# Substitutions in a minibinder against a chemoreceptor zinc-binding domain

The target is a chemoreceptor zinc-binding domain-containing protein from Alphaproteobacteria.

Target sequence: MSEFLDRAMMTHSAVKNRLVRAIKGEENIDYNTIKRDDACEVGKWIYGEGGQKHATSQIFQEFRRTHAEFHQCASNVLLLHRNGKVAEANAELQRGSFEQKSMEIGSCIVRMKKDPSFW

Starting binder: EFTFEELEKLLLKANYKFSDGDMYLYYLDIDDYTIFIVLWFDEDDGTWYVDLMVFDEDGNAVDERWFVIKR

A model of the two together, with the target as the first chain:
Amino acid sequence: MSEFLDRAMMTHSAVKNRLVRAIKGEENIDYNTIKRDDACEVGKWIYGEGGQKHATSQIFQEFRRTHAEFHQCASNVLLLHRNGKVAEANAELQRGSFEQKSMEIGSCIVRMKKDPSFW
Amino acid sequence: EFTFEELEKLLLKANYKFSDGDMYLYYLDIDDYTIFIVLWFDEDDGTWYVDLMVFDEDGNAVDERWFVIKR
């Protein structure tokens, strides 16, 4: 069992929690940091050991792309909020592009956990 | 729809548990579905954040419930 993929599931869910708190004014999130897909633990794996071992895997390629899109959607939620578009930011979190990417990243993680070639 | 009581019952049925700091992951198989439940405890205000995710047998995400528990 790969503990890394378990942490990846938890950390992507934590981004949801942080964004909800940020829209409520309960947390400050640095836009430039959350936009980057290469600074987090998952990103470091994707562009390091994970990429070296799994570059030709279709699931890994989709995970890399979806992970980058997830960070972009997260940053867009913050941008909407910063521009005073609170209702639109909430809609993205609950029913929009961020929610869709959140579900897609979870699907990639589940599929990688089930694929013996990863473990 | 999940209540607090239903959540507690699901957590007791978990096939697998993992924790890292203030986050907890529960994994369980029910029928043909896989359910992941991520709990995050905010120490500042004592709030539990719950993210319950449902995947079908092919790994497709089919549902999600997000909610908080406060004391």

All structures and outcomes here are computed rather than measured, so real binding may differ.

## N15->P

After N15->P, is the binder predicted to bind more or less avidly? Apparently neither, so the starting design remains the running best. Position 15, in the binder's first strand, makes no lasting target contact as either residue. Binder D58 and N60 gain hydrogen bonds to target R111, without evident benefit.

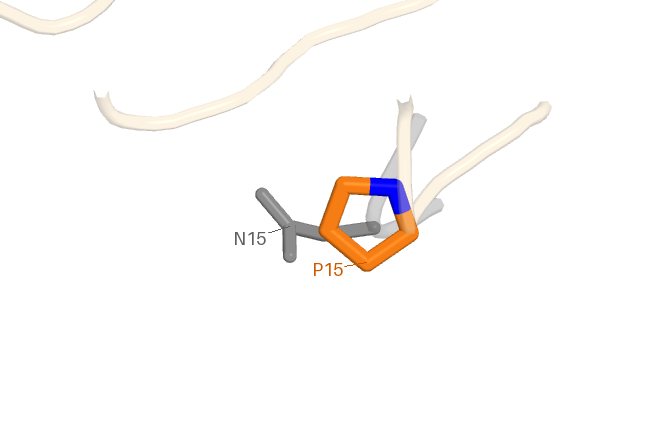
N15->P, with no target residue near enough to draw; close-ups show old side chains gray, new ones orange and target residues blue. Throughout, dashed lines are the polar contacts of just the one model drawn; only those that persist from model to model count as bonds in the text.

## D42->T + E57->I

What would you expect from D42->T + E57->I? Expect roughly unchanged binding, so neither is kept. Threonine in strand 3 only rests against target R21, but binder D44 and D45 take over the lost salt bridge, which may compensate. Loop residue 57, formerly grazing target K114, now makes a backbone hydrogen bond to it.

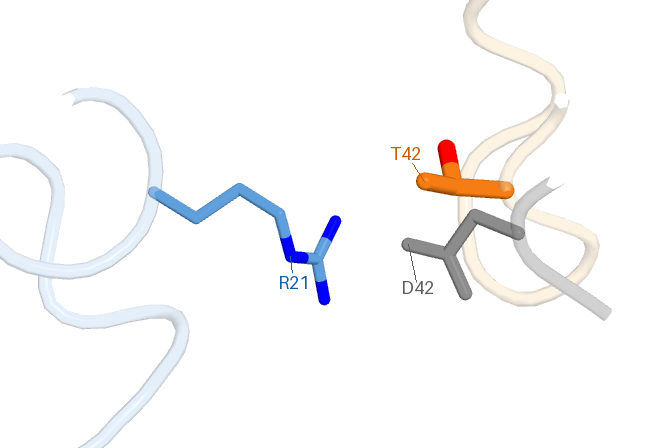
D42->T beside target R21.

## Y16->F + V38->F

True or false: Y16->F + V38->F is predicted to favor binding. False; it scores below the running best and is dropped. Without its hydroxyl, binder residue 16 loses its hydrogen bond and packing with target D6. In strand 3, F38 adds target M9 to valine's contacts with M10 and S13, but its bulk may disturb neighbors. Either substitution could be responsible.

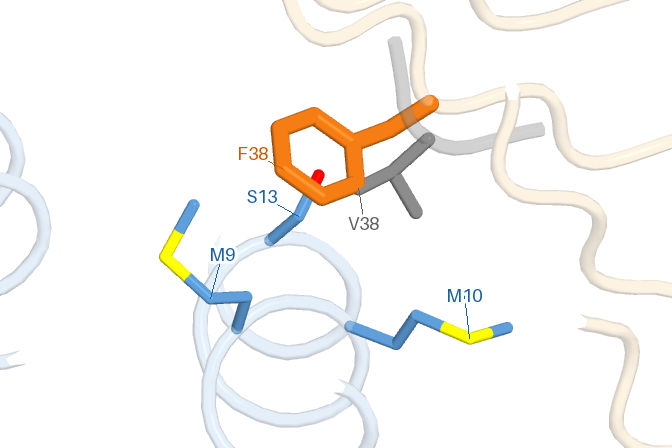
V38->F among target M9, M10 and S13.

## E64->R

Up, down or flat: how does E64->R affect predicted binding? Up, and this variant becomes the running best. Glutamate in strand 5 sits near the like charge of target E99. Arginine forms a salt bridge there, hydrogen-bonds to target S102 and lies against M103. Turning repulsion into attraction probably outweighs having target K16 nearby.

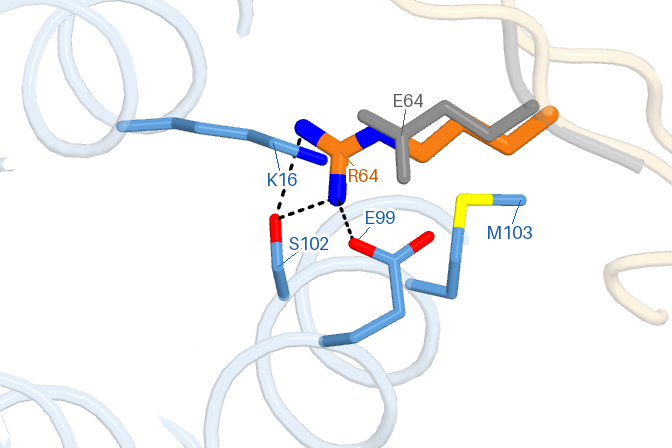
E64->R with target K16, E99, S102 and M103.

## D45->R

Does the prediction for D45->R favor binding or disfavor it? Neither, it seems, and D45 stays. This loop residue trades repulsion from target E26 for a salt bridge. However, it now sits near positive target R21, whose bridge to binder D44 disappears, so the effects may cancel.

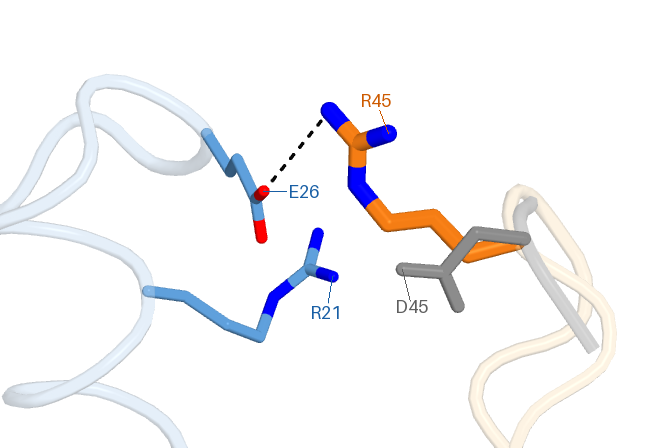
D45->R near target R21 and E26.

## Y24->F + D51->H

After Y24->F + D51->H, is modelled binding more or less avid? Less avid, so both are discarded. Binder residue 24 only brushes target M10 either way, and H51 in strand 4 keeps aspartate's hydrogen bond and packing with target S13. Binder F55 loses target M103 and binder A61 its bond to S107, but the contacts offer no clear cause.

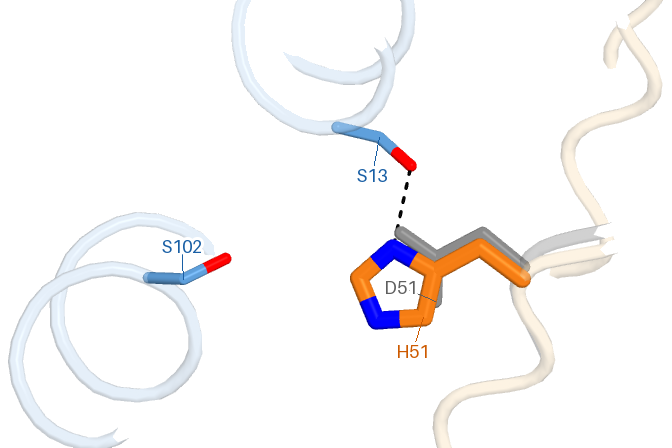
D51->H with target S13 and S102.

## R64->N

What would you expect from R64->N? Expect weaker binding, so arginine stays. Asparagine still touches target M103 and hydrogen-bonds to K16, but gives up E99 and S102. It probably lacks the length and charge this site favors.

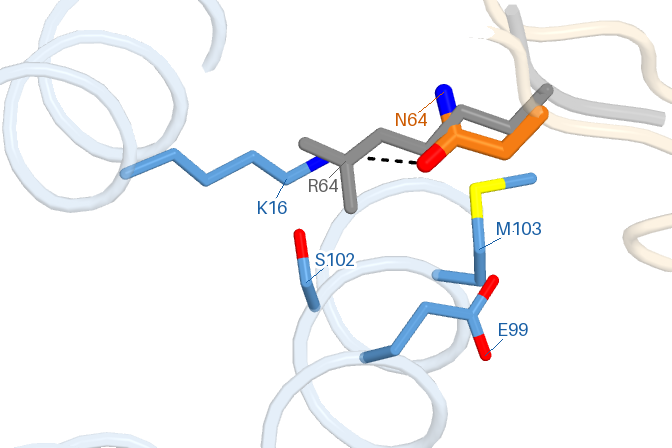
R64->N with target K16, E99, S102 and M103.

## V38->I + D45->K

True or false: V38->I + D45->K is predicted to improve on the running best. False; binding looks unaffected, and neither is kept. Binder I38 adds target M9 to its contacts, while binder M53 and F55 lose M103. K45 forms a salt bridge with target E26, again with no net gain.

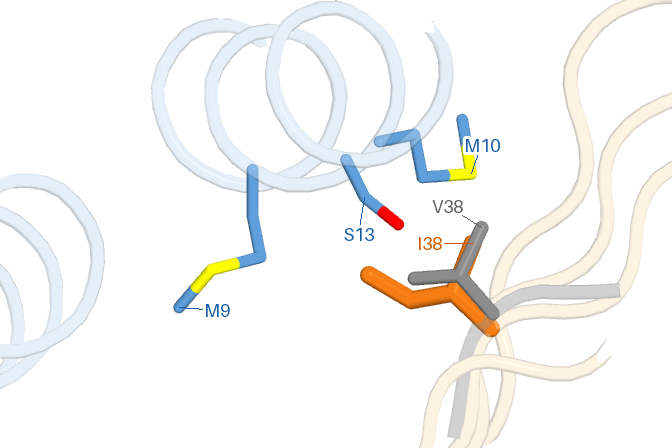
V38->I among target M9, M10 and S13.

## Y27->D

Up, down or flat: where does Y27->D send predicted binding? Flat, so it is not adopted. Tyrosine in strand 2 rests on target K113, whereas aspartate makes no lasting contact despite its complementary charge. Binder Y16 and F18 also let go of target D6, suggesting that these contacts are dispensable here.

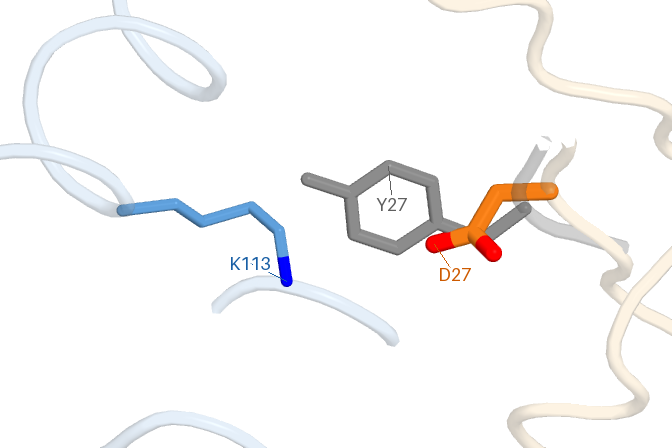
Y27->D beside target K113.

## M23->V + Y49->N

Does M23->V + Y49->N favor or disfavor modelled binding? It strongly disfavors it and is dropped. Valine in strand 2 keeps methionine's contact with target M10. In strand 4, asparagine loses the tyrosine ring's packing on target N17 and R21. That loss is the likelier cause, though neither substitution is tried alone.

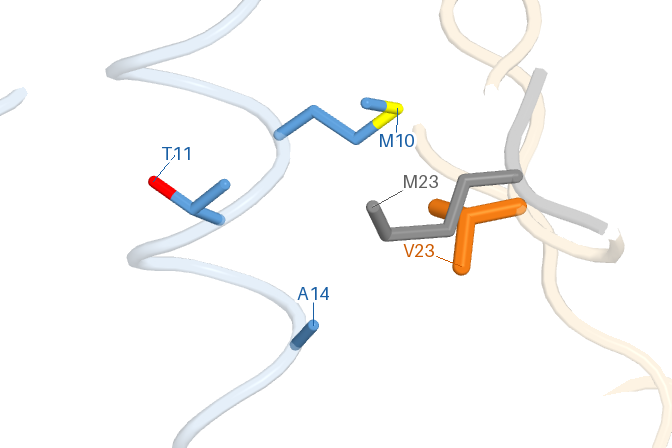
M23->V near target M10, T11 and A14.

## R64->A

After R64->A, is the binder predicted to bind more or less avidly? Less avidly, so R64 remains. Alanine touches only target M103. As with asparagine, the bonds to target E99 and S102 vanish, supporting the idea that arginine's charged tip matters.

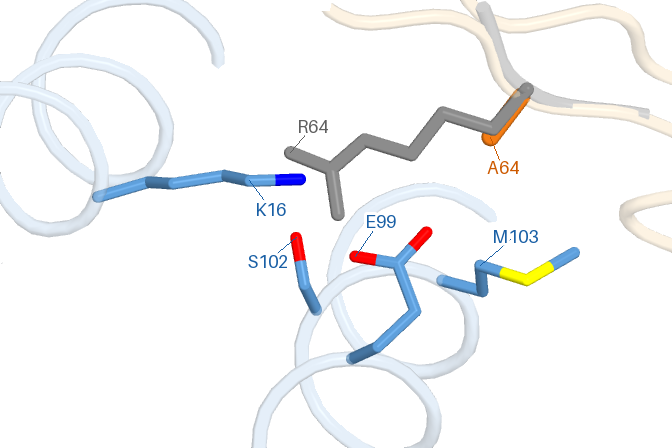
R64->A with target K16, E99, S102 and M103.

## E57->L

What would you expect from E57->L? Expect roughly unchanged binding, leaving the running best as it is. In this design, glutamate and leucine both hydrogen-bond to target K114 through the backbone, which may explain why the side chain matters little.

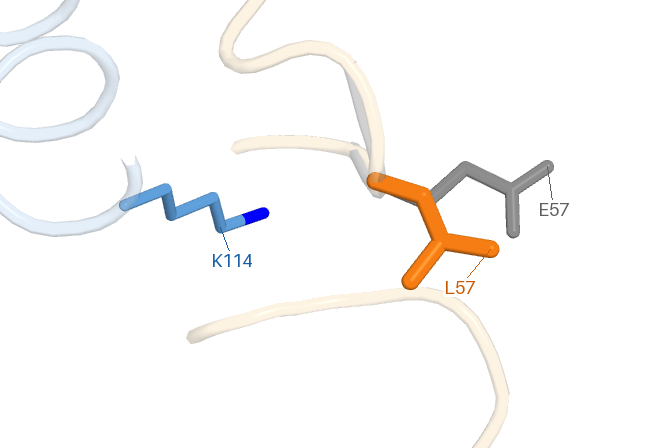
E57->L beside target K114.

## M23->I + Y49->D

True or false: M23->I + Y49->D is predicted to favor binding. False; expected binding falls sharply, and both are discarded. Binder I23 still meets target M10, but D49 scarcely reaches target N17 and makes no salt bridge with R21. A negative charge appears to be a poor replacement for the ring, although position 23 may contribute.

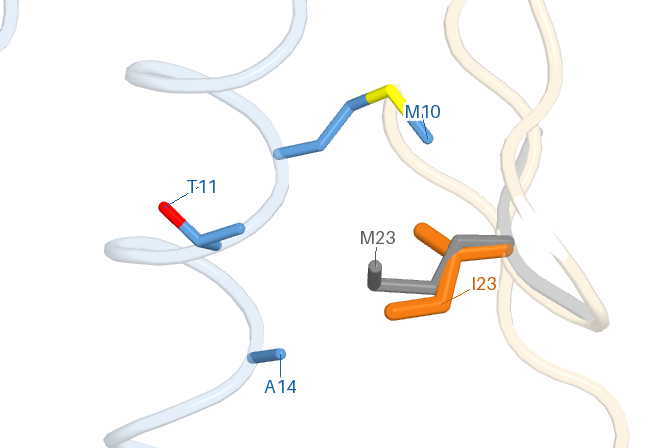
M23->I near target M10, T11 and A14.

## F55->A + R64->N

Up, down or flat: how does F55->A + R64->N affect predicted binding? Down, so neither is kept. In strand 4, alanine loses phenylalanine's hydrophobic packing against target M9, M103, G106, S107 and V110. Binder N64 keeps only target M103. Since R64->N is unfavorable alone, the cost of removing F55 is unclear.

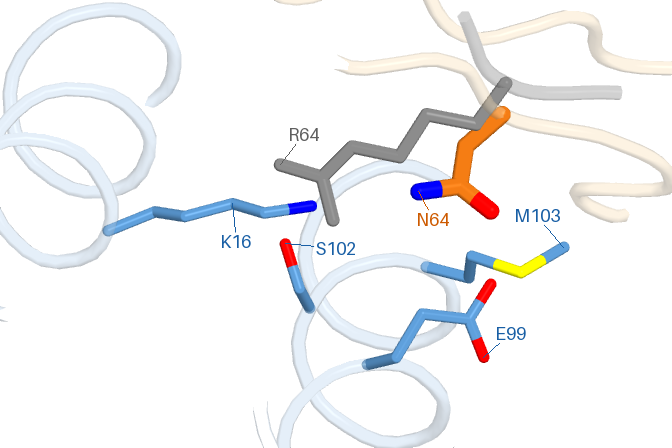
R64->N with target K16, E99, S102 and M103.

## L25->P + T34->E

Does the prediction for L25->P + T34->E favor binding or disfavor it? It heavily disfavors it, and the variant is dropped. Binder P25 keeps target M10 but loses D6, as do binder Y16 and F18. Proline lacks a backbone NH and may distort strand 2. Binder E34 turns a glancing contact with target K114 into a salt bridge, which does not rescue the pair.

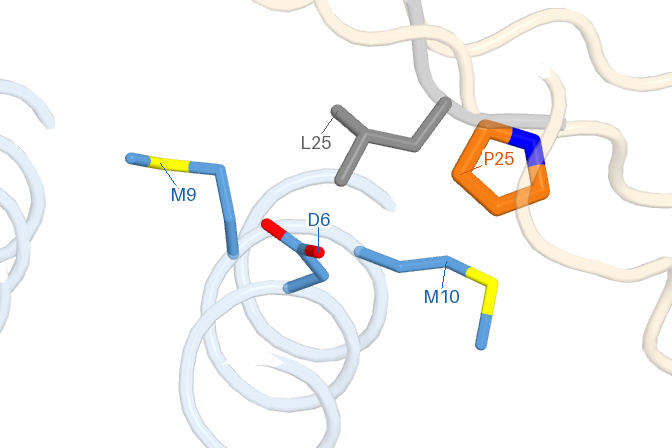
L25->P near target D6, M9 and M10.

## M23->I + W66->F

After M23->I + W66->F, is modelled binding more or less avid? Less avid, so the running best stands. Binder I23 retains target M10. In strand 5, F66 still lies against target K16 and V20, but only touches N17, lacking tryptophan's hydrogen-bonding NH. Binder Y49 also loses target R21. The missing bond is a plausible cause, but so is position 23.

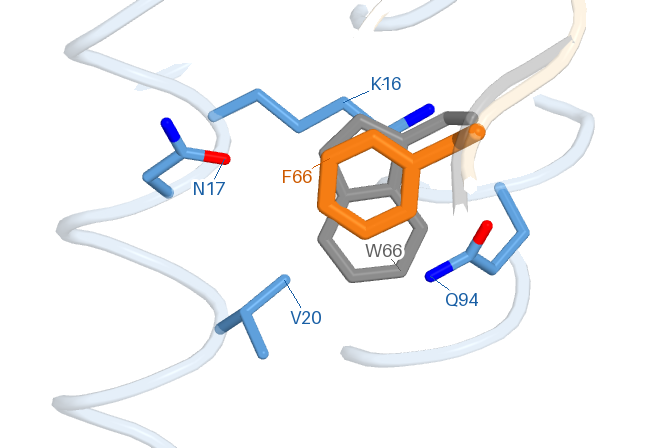
W66->F with target K16, N17, V20 and Q94.

## Y27->R + F36->Y

What would you expect from Y27->R + F36->Y? Expect stronger binding, making this the running best. Binder Y36, in strand 3, keeps phenylalanine's packing on target M9, V110 and K113. Binder R27 replaces packing on target K113 with a nearby like charge. These contacts do not explain the gain, and neither substitution can take sole credit.

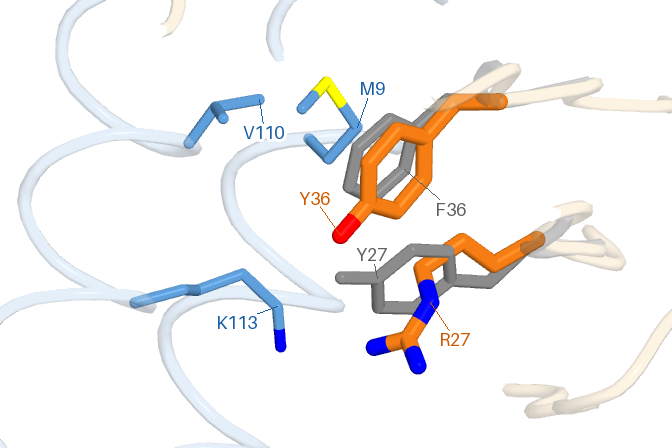
Y27->R + F36->Y with target M9, V110 and K113.

## The resulting design

The best design overall carries Y27->R + F36->Y + E64->R. It is predicted to bind far better than the starting design, with a confidently modelled interface.

Final binder: EFTFEELEKLLLKANYKFSDGDMYLYRLDIDDYTIYIVLWFDEDDGTWYVDLMVFDEDGNAVDRRWFVIKR

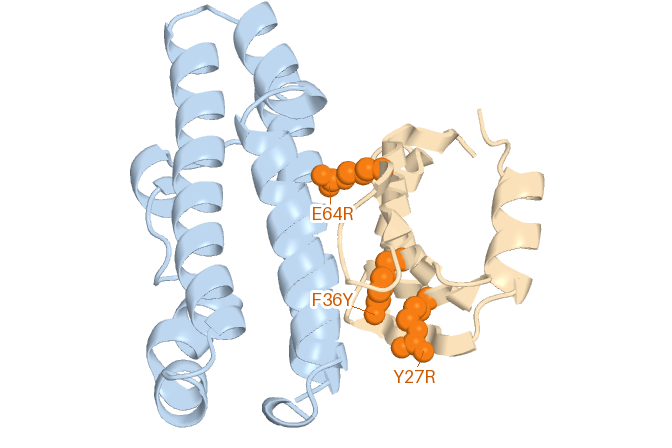
The final complex, with the target pale blue, the binder pale orange and substituted side chains as orange spheres.

## What this target wants

The predictions favor a sheet that lays hydrophobic side chains across the target's helices. Binder F18, M23, L25 and V38 cover target M10, while binder Y36, M53 and F55 meet target M9. Binder Y16 and D51 add hydrogen bonds to target D6 and S13.

The clearest preference is for a long, positive side chain at binder position 64, reaching target E99 and S102; glutamate, asparagine and alanine all fare worse than arginine. Evidence from paired substitutions also favors keeping the aromatics Y49 and W66 around target N17, and adopting R27 with Y36 near target K113.

The predictions argue against small polar residues at binder position 49 and proline at 25, and more tentatively against phenylalanine at 38, histidine at 51 or replacing M23, though each is tried only in a pair. Changes at loop positions 45 and 57 bring no predicted gain, even when they add a salt bridge.